Client: The target is a resolvase/invertase-type recombinase catalytic domain-containing protein from Streptomyces.

Target sequence: MNSRTEAPHIAYGYLRVLSEAAERAAYAQERDMKCFAEGHGLQLVAVYHEFVCGALDAFDELIESLRYTGARQVLVPSLRHFGESGPLRHALLDRLEFGVEARVHALDELVVGRDAATPLVIGA

Starting minibinder: SREEREVRERLREVKRILEELERHNRENPDEDIEEFIREVKAVIQMSEQALEDYKRDGILPAKGIIRYYDVVIELYNRLLG

Modelled complex:
Amino acid sequence: MNSRTEAPHIAYGYLRVLSEAAERAAYAQERDMKCFAEGHGLQLVAVYHEFVCGALDAFDELIESLRYTGARQVLVPSLRHFGESGPLRHALLDRLEFGVEARVHALDELVVGRDAATPLVIGA
Amino acid sequence: SREEREVRERLREVKRILEELERHNRENPDEDIEEFIREVKAVIQMSEQALEDYKRDGILPAKGIIRYYDVVIELYNRLLG
């Protein structure tokens, strides 16, 4: 059986956009994701947006995209985009890491400044 | 519709889970459980609004809502079940 094609240079983004303030922040957050991807040799293919609290339609699309393309990199501004509660956040992260072998990069946890002098480890 | 019935069935179960979470938290306060309770409450409110909008507009994002409820139920069982 052929294994899934791997595409380690392809990345996807994920945002929960549940308010007008979050929508305004999303433009800057997408720009930051794009800059991060370009600085690390990644192609940011799409950023999925979840607009409805309590729905995982966009998260499911992210999972399907990762499976189909073989991409392994997921970018978020922070892990809170997977949920405000720690238990829910961990459950969704587990699905990404163990379900589709994706690595999640939270931009707020790496470098707070504009200079990404300490590069994020991309890939395994 | 069948999708509406499935959403309503899971909504009832999640409401029961919320009651159990609140009872457990009163007995054993936990900040992570309190955050989970708040998120579950918000989801219930938004789901109820989606069901009301469905009566008017005939559009229900059932797949995503059901998926979320299944995650909540699985998580509850792992934490307290």

Consultant: All structures and shifts in binding discussed here are computed predictions, with no measurement to confirm them.

Client: What happens on changing the binder's Glu74 to Gly, in helix 3?

Consultant: It underperforms the starting design in silico. Neither has a reliable bound model, so contacts cannot explain why, though glycine's flexibility may destabilize the helix. The start remains the template, the design on which the next change is made.

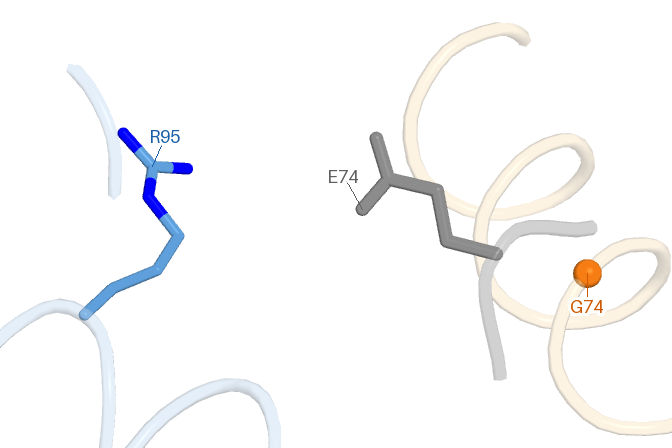
Glu74 to Gly beside target Arg95, with the old side chain gray, the new residue orange and target residues blue. In every panel, a dashed line is a polar contact in that particular model; the text counts only contacts that most of the models share.

Client: And Phe36 to Trp, in helix 2?

Consultant: Predicted binding is about the same. With either aromatic ring the binder's placement is uncertain, and the template keeps Phe36.

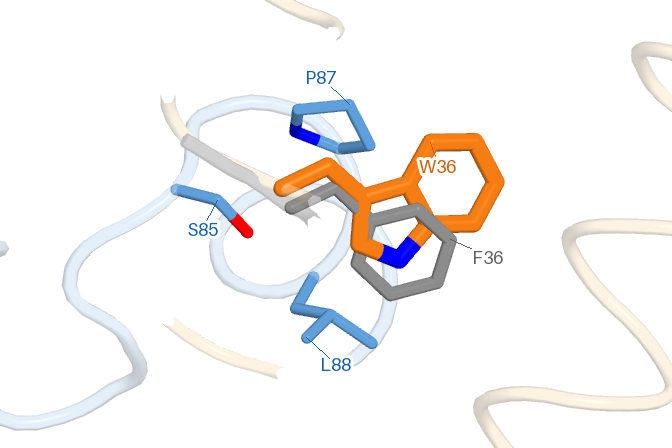
Phe36 to Trp, with target Ser85, Pro87 and Leu88.

Client: How about Glu74 to Thr?

Consultant: That scores below the template and is dropped. Again there are no trustworthy contacts to compare. Threonine branches close to the backbone and, like glycine, suits a helix less well than glutamate, which may account for both results.

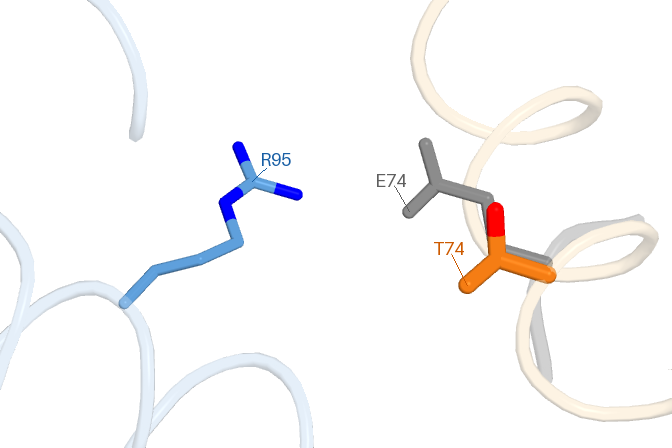
Glu74 to Thr, with target Arg95.

Client: What does Arg67 to Ser do, in helix 3?

Consultant: The modelled interaction gets stronger, and this becomes the template. The binder now takes up a well-defined position, with its Ser67 hydrogen bonding to target Asp60. Arginine might seem the natural partner for aspartate, but the site may have room only for a short side chain.

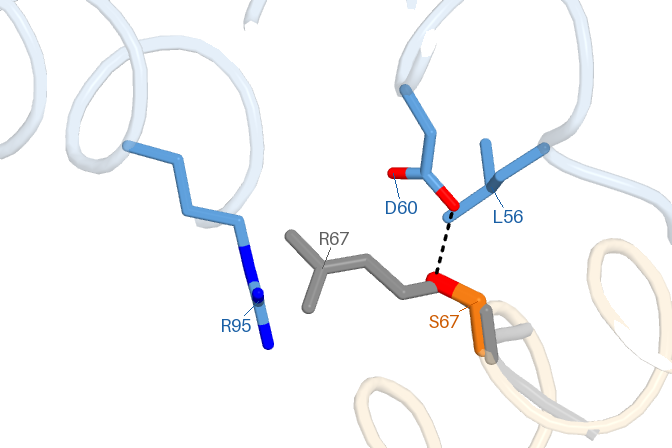
Arg67 to Ser, with target Leu56, Asp60 and Arg95.

Client: On that template, what about Glu74 to Gln?

Consultant: It scores about level, so Glu74 stays. Its salt bridge to target Arg95 becomes a hydrogen bond from glutamine. This suggests that a long, polar, helix-friendly residue matters more here than the charge itself.

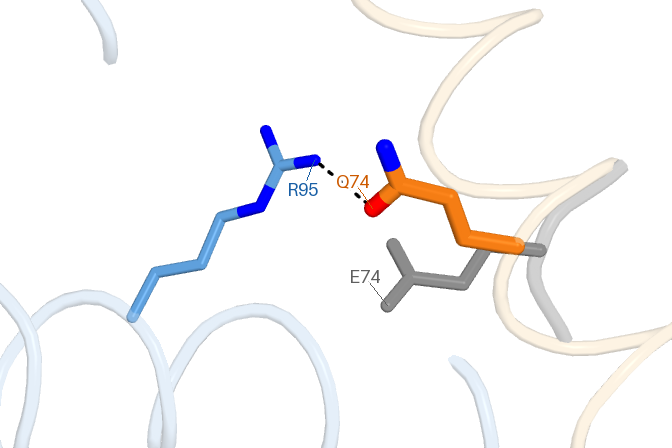
Glu74 to Gln, with target Arg95.

Client: How does Glu39 to Ile fare, in helix 2?

Consultant: It brings a predicted loss. In the template, Glu39 lies against target Gly83, Glu84, Ser85 and Leu88, hydrogen bonding to the backbone of Glu84 and Ser85 and to the Ser85 side chain. Isoleucine's side chain cannot make those bonds, which probably explains why this design has no dependable placement. Glu39 is retained.

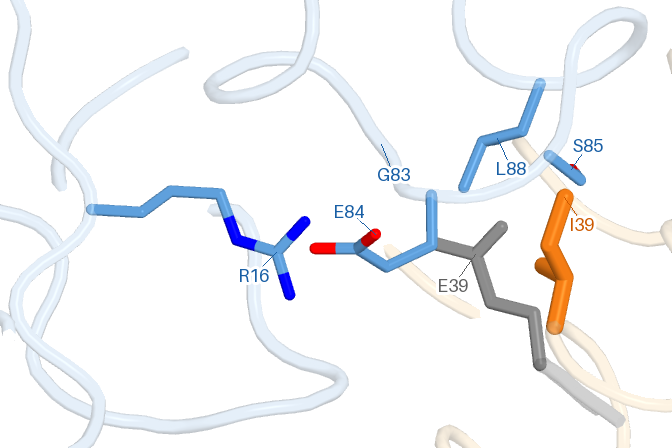
Glu39 to Ile laid onto the template's pose, with target Arg16, Gly83, Glu84, Ser85 and Leu88.

Client: And Ser67 to Lys?

Consultant: This underperforms in silico, so Ser67 stays. Serine hydrogen bonds to target Asp60, whereas lysine leaves the binding arrangement uncertain, as arginine does. A long positive side chain seems to fit poorly despite the nearby acid.

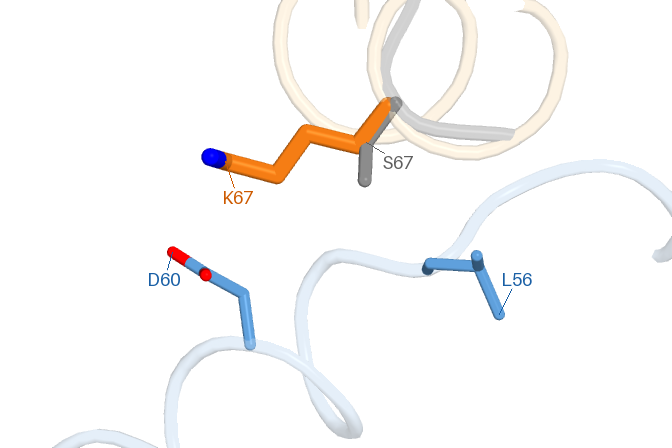
Ser67 to Lys, with target Leu56 and Asp60.

Client: What comes of Leu75 to Val, in helix 3?

Consultant: A large predicted gain, and Val75 joins the template. Leucine contacts target Pro87, Leu88 and Ala91, while valine rests only on Pro87. The smaller hydrophobic group may let the helices sit together more comfortably, though the contacts alone do not explain so large an effect.

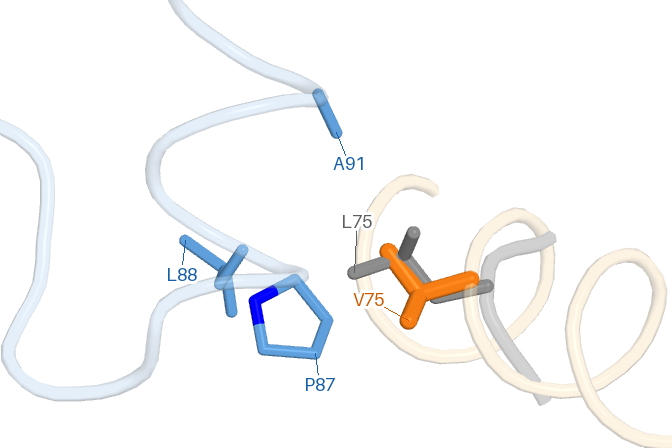
Leu75 to Val, with target Pro87, Leu88 and Ala91.

Client: What about Glu35 to Ser, in helix 2?

Consultant: The modelled interaction is essentially unchanged. Both residues touch target Ser85, but serine gives up a hydrogen bond to the backbone of target Gly86, while binder Phe36 gains contact with target Leu88. That bond appears dispensable or compensated for. The template keeps Glu35.

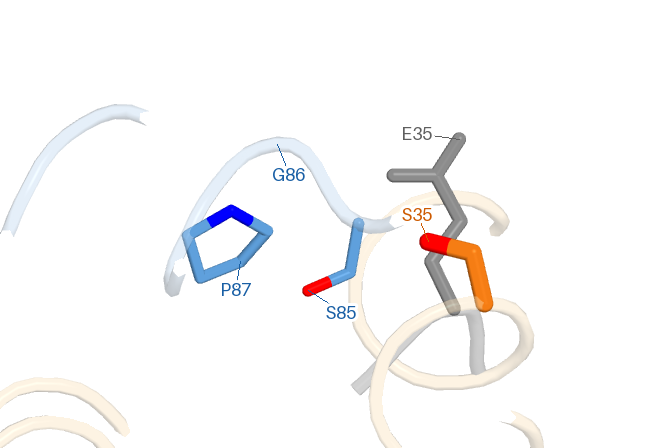
Glu35 to Ser, with target Ser85, Gly86 and Pro87.

Client: And Val71 to Phe, in helix 3?

Consultant: The design scores below the template and is set aside. Valine sits against target Leu92, and the ring also reaches Leu56, Leu88, Ala91 and Arg95. Meanwhile, target Leu88 loses contact with binder Tyr68 and meets binder Phe36 and Val75. The extra bulk may disturb the neighboring fit.

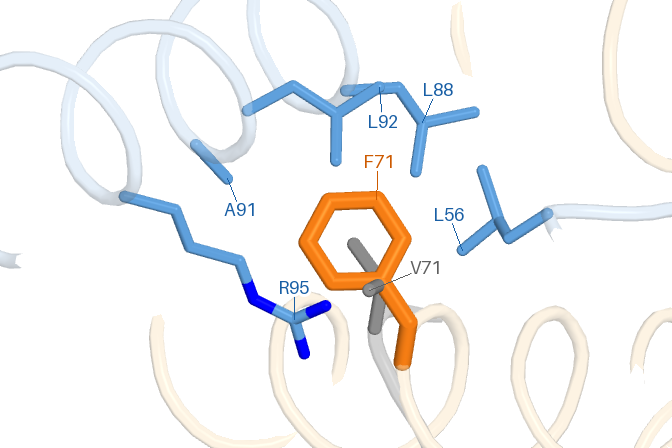
Val71 to Phe, with target Leu56, Leu88, Ala91, Leu92 and Arg95.

Client: How does Glu39 to Phe compare?

Consultant: It scores far below the template, so Glu39 remains. No reliable complex emerges, and the ring cannot reproduce glutamate's hydrogen bonds to target Glu84 and Ser85. Together with isoleucine, this suggests that the loop needs a polar partner.

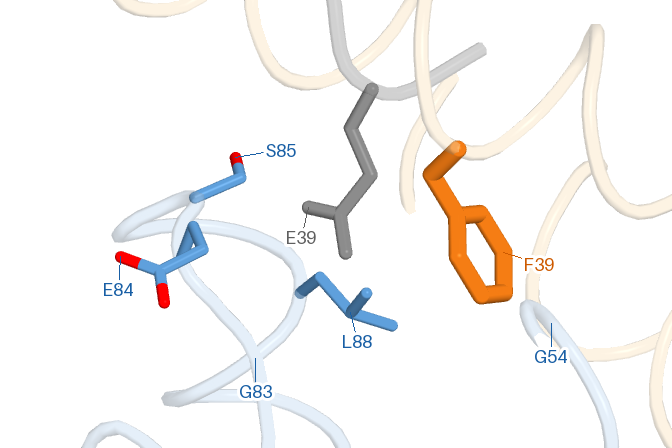
Glu39 to Phe, with target Gly54, Gly83, Glu84, Ser85 and Leu88.

Client: What happens with Val71 to Ile?

Consultant: The modelled interaction gets weaker, and Val71 stays. Isoleucine keeps the contact with target Leu92 and adds Leu88 and Arg95. As with phenylalanine, touching more of the target does not help, so even one extra carbon may crowd this spot.

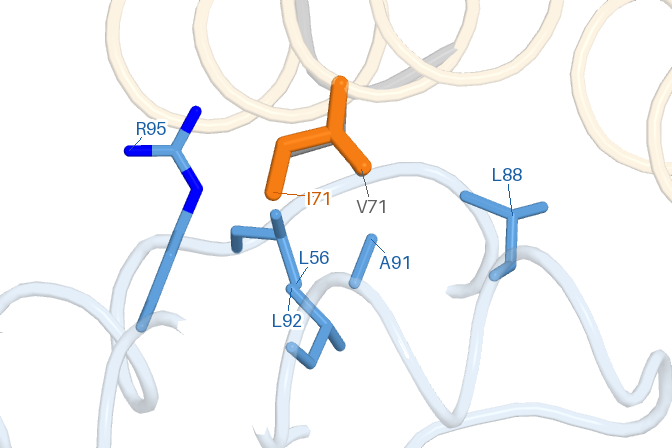
Val71 to Ile, with target Leu56, Leu88, Ala91, Leu92 and Arg95.

Client: And Met46 to Tyr, in helix 2?

Consultant: It outperforms the template in silico and replaces it. Methionine touches target Cys53, whereas tyrosine lies against Val52 and Gly54, perhaps because a flat ring suits the exposed backbone around a glycine. Binder Tyr68 picks up target Cys53. The predicted gain comes even though binder Glu35 loses its hydrogen bond to target Gly86 and meets the target's like-charged Glu84.

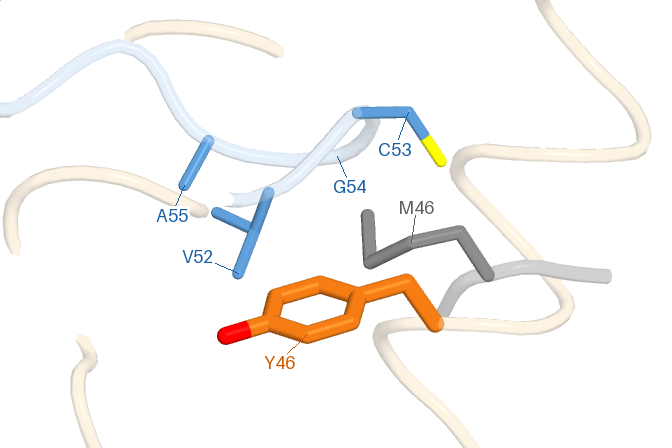
Met46 to Tyr, with target Val52, Cys53, Gly54 and Ala55.

Client: What does Phe36 to Tyr do?

Consultant: It makes no clear difference in silico, so Phe36 is kept. Phenylalanine grazes target Ser85 and Leu88, and tyrosine only Ser85. Binder Glu39 gains contact with target Gly83, while binder Asp32 and Val71 lose contact with target Pro87 and Leu56, respectively. The position seems tolerant of different aromatic rings.

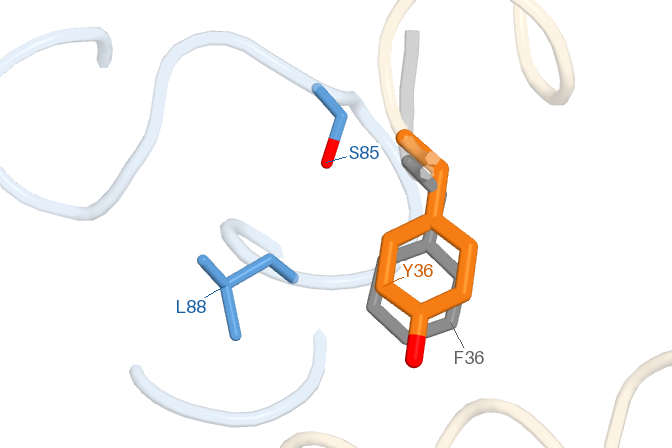
Phe36 to Tyr, with target Ser85 and Leu88.

Client: How about Tyr46 to Ile?

Consultant: That is a predicted loss, and Tyr46 stays. Isoleucine trades target Val52 and Gly54 for Cys53, much like methionine. Binder Tyr68 also loses target Cys53, and binder Glu35 parts from target Glu84. Easing that charge repulsion apparently does not make up for losing the ring.

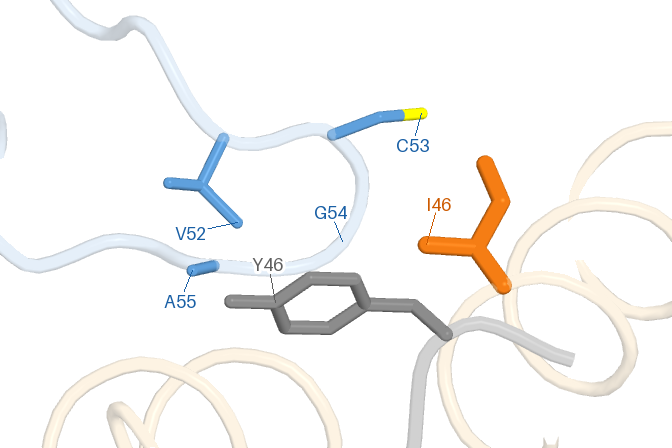
Tyr46 to Ile, with target Val52, Cys53, Gly54 and Ala55.

Client: And Gly64 to Asp, in helix 3?

Consultant: The modelled interaction gets much weaker. The glycine backbone hydrogen bonds to the backbone of target Leu56 and to target Asp57. Aspartate loses those bonds, presses against Asp57 and puts negative charge near both that residue and target Asp60. Binder Glu39, Tyr68 and Val71 also lose packing against target Ser85, Cys53 and Leu56, respectively. Bulk and repulsion probably both contribute, and Gly64 is retained.

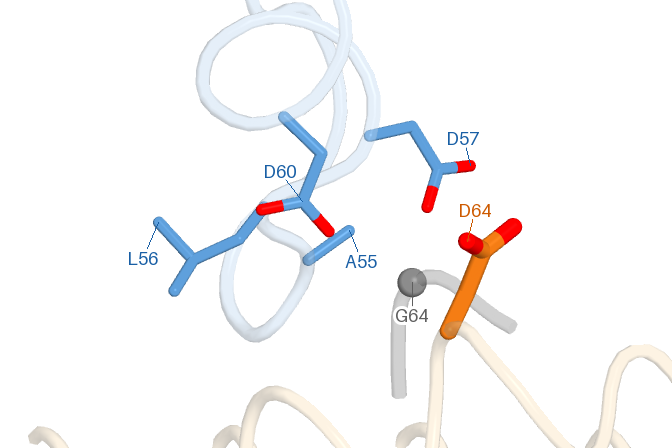
Gly64 to Asp, with target Ala55, Leu56, Asp57 and Asp60.

Client: What about Val43 to Ser, in helix 2?

Consultant: It scores above the template and is carried forward. Both residues only brush target Cys53 and Gly54. Target Leu88 gains contact with binder Phe36 and loses it with binder Glu39, while binder Tyr68 leaves target Cys53. These shifts offer no clear explanation.

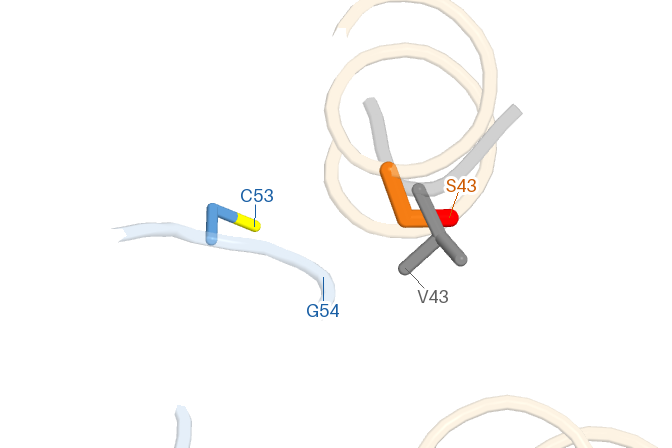
Val43 to Ser, with target Cys53 and Gly54.

Client: And Lys63 to Phe, in helix 3?

Consultant: Predicted binding holds steady, so Lys63 stays. Either side chain makes only glancing contact with target Asp57, which suggests that lysine's charge contributes little.

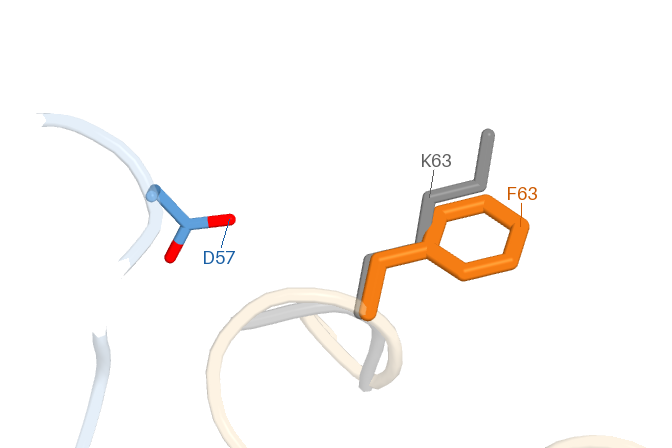
Lys63 to Phe, with target Asp57.

Client: Which design is best overall?

Consultant: The one combining Arg67 to Ser, Leu75 to Val, Met46 to Tyr and Val43 to Ser. It far outperforms the start in silico, and its interface is predicted with confidence.

Its sequence: SREEREVRERLREVKRILEELERHNRENPDEDIEEFIREVKASIQYSEQALEDYKRDGILPAKGIISYYDVVIEVYNRLLG

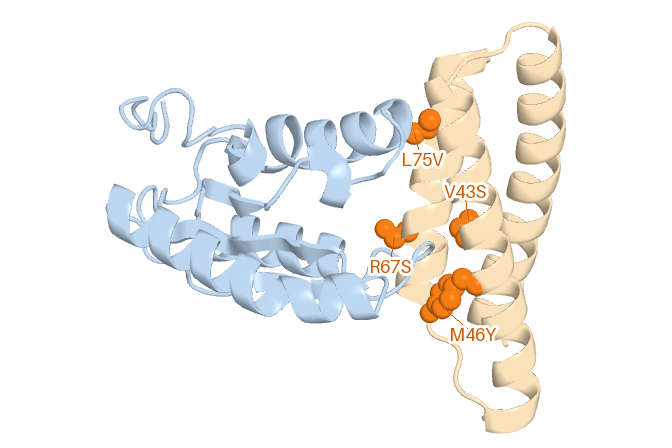
The whole final complex, with the target pale blue, the binder pale orange and side chains that differ from the start as orange spheres.

Client: What does this target want from a binder?

Consultant: The predictions favor polar anchors around a compact hydrophobic center. On binder helix 2, that means Glu39 to hydrogen bond with the target's Glu84 and Ser85 loop, tyrosine at 46 to cover target Val52 and Gly54, and serine over valine at 43.

On helix 3, they favor Gly64 for a close approach to target Leu56 and Asp57, and a short polar Ser67 for target Asp60. Valines at 71 and 75 suit target Leu92 and Pro87, and glutamate or glutamine at 74 suits target Arg95. Binder positions 35, 36 and 63 tolerate the changes tried.

In the final model, binder Tyr68 also lies across target Gly54, Ala55, Leu56 and Leu88, binder Asp32 bonds to the backbone of target Gly86, and binder Arg78 forms a salt bridge with target Asp94, although no design tests those positions.

The predictions argue against hydrophobic residues at binder position 39, isoleucine at 46, aspartate at 64, long positive side chains at 67, and glycine or threonine at 74. They also disfavor side chains larger than valine at 71 and 75, even when those touch more of the target.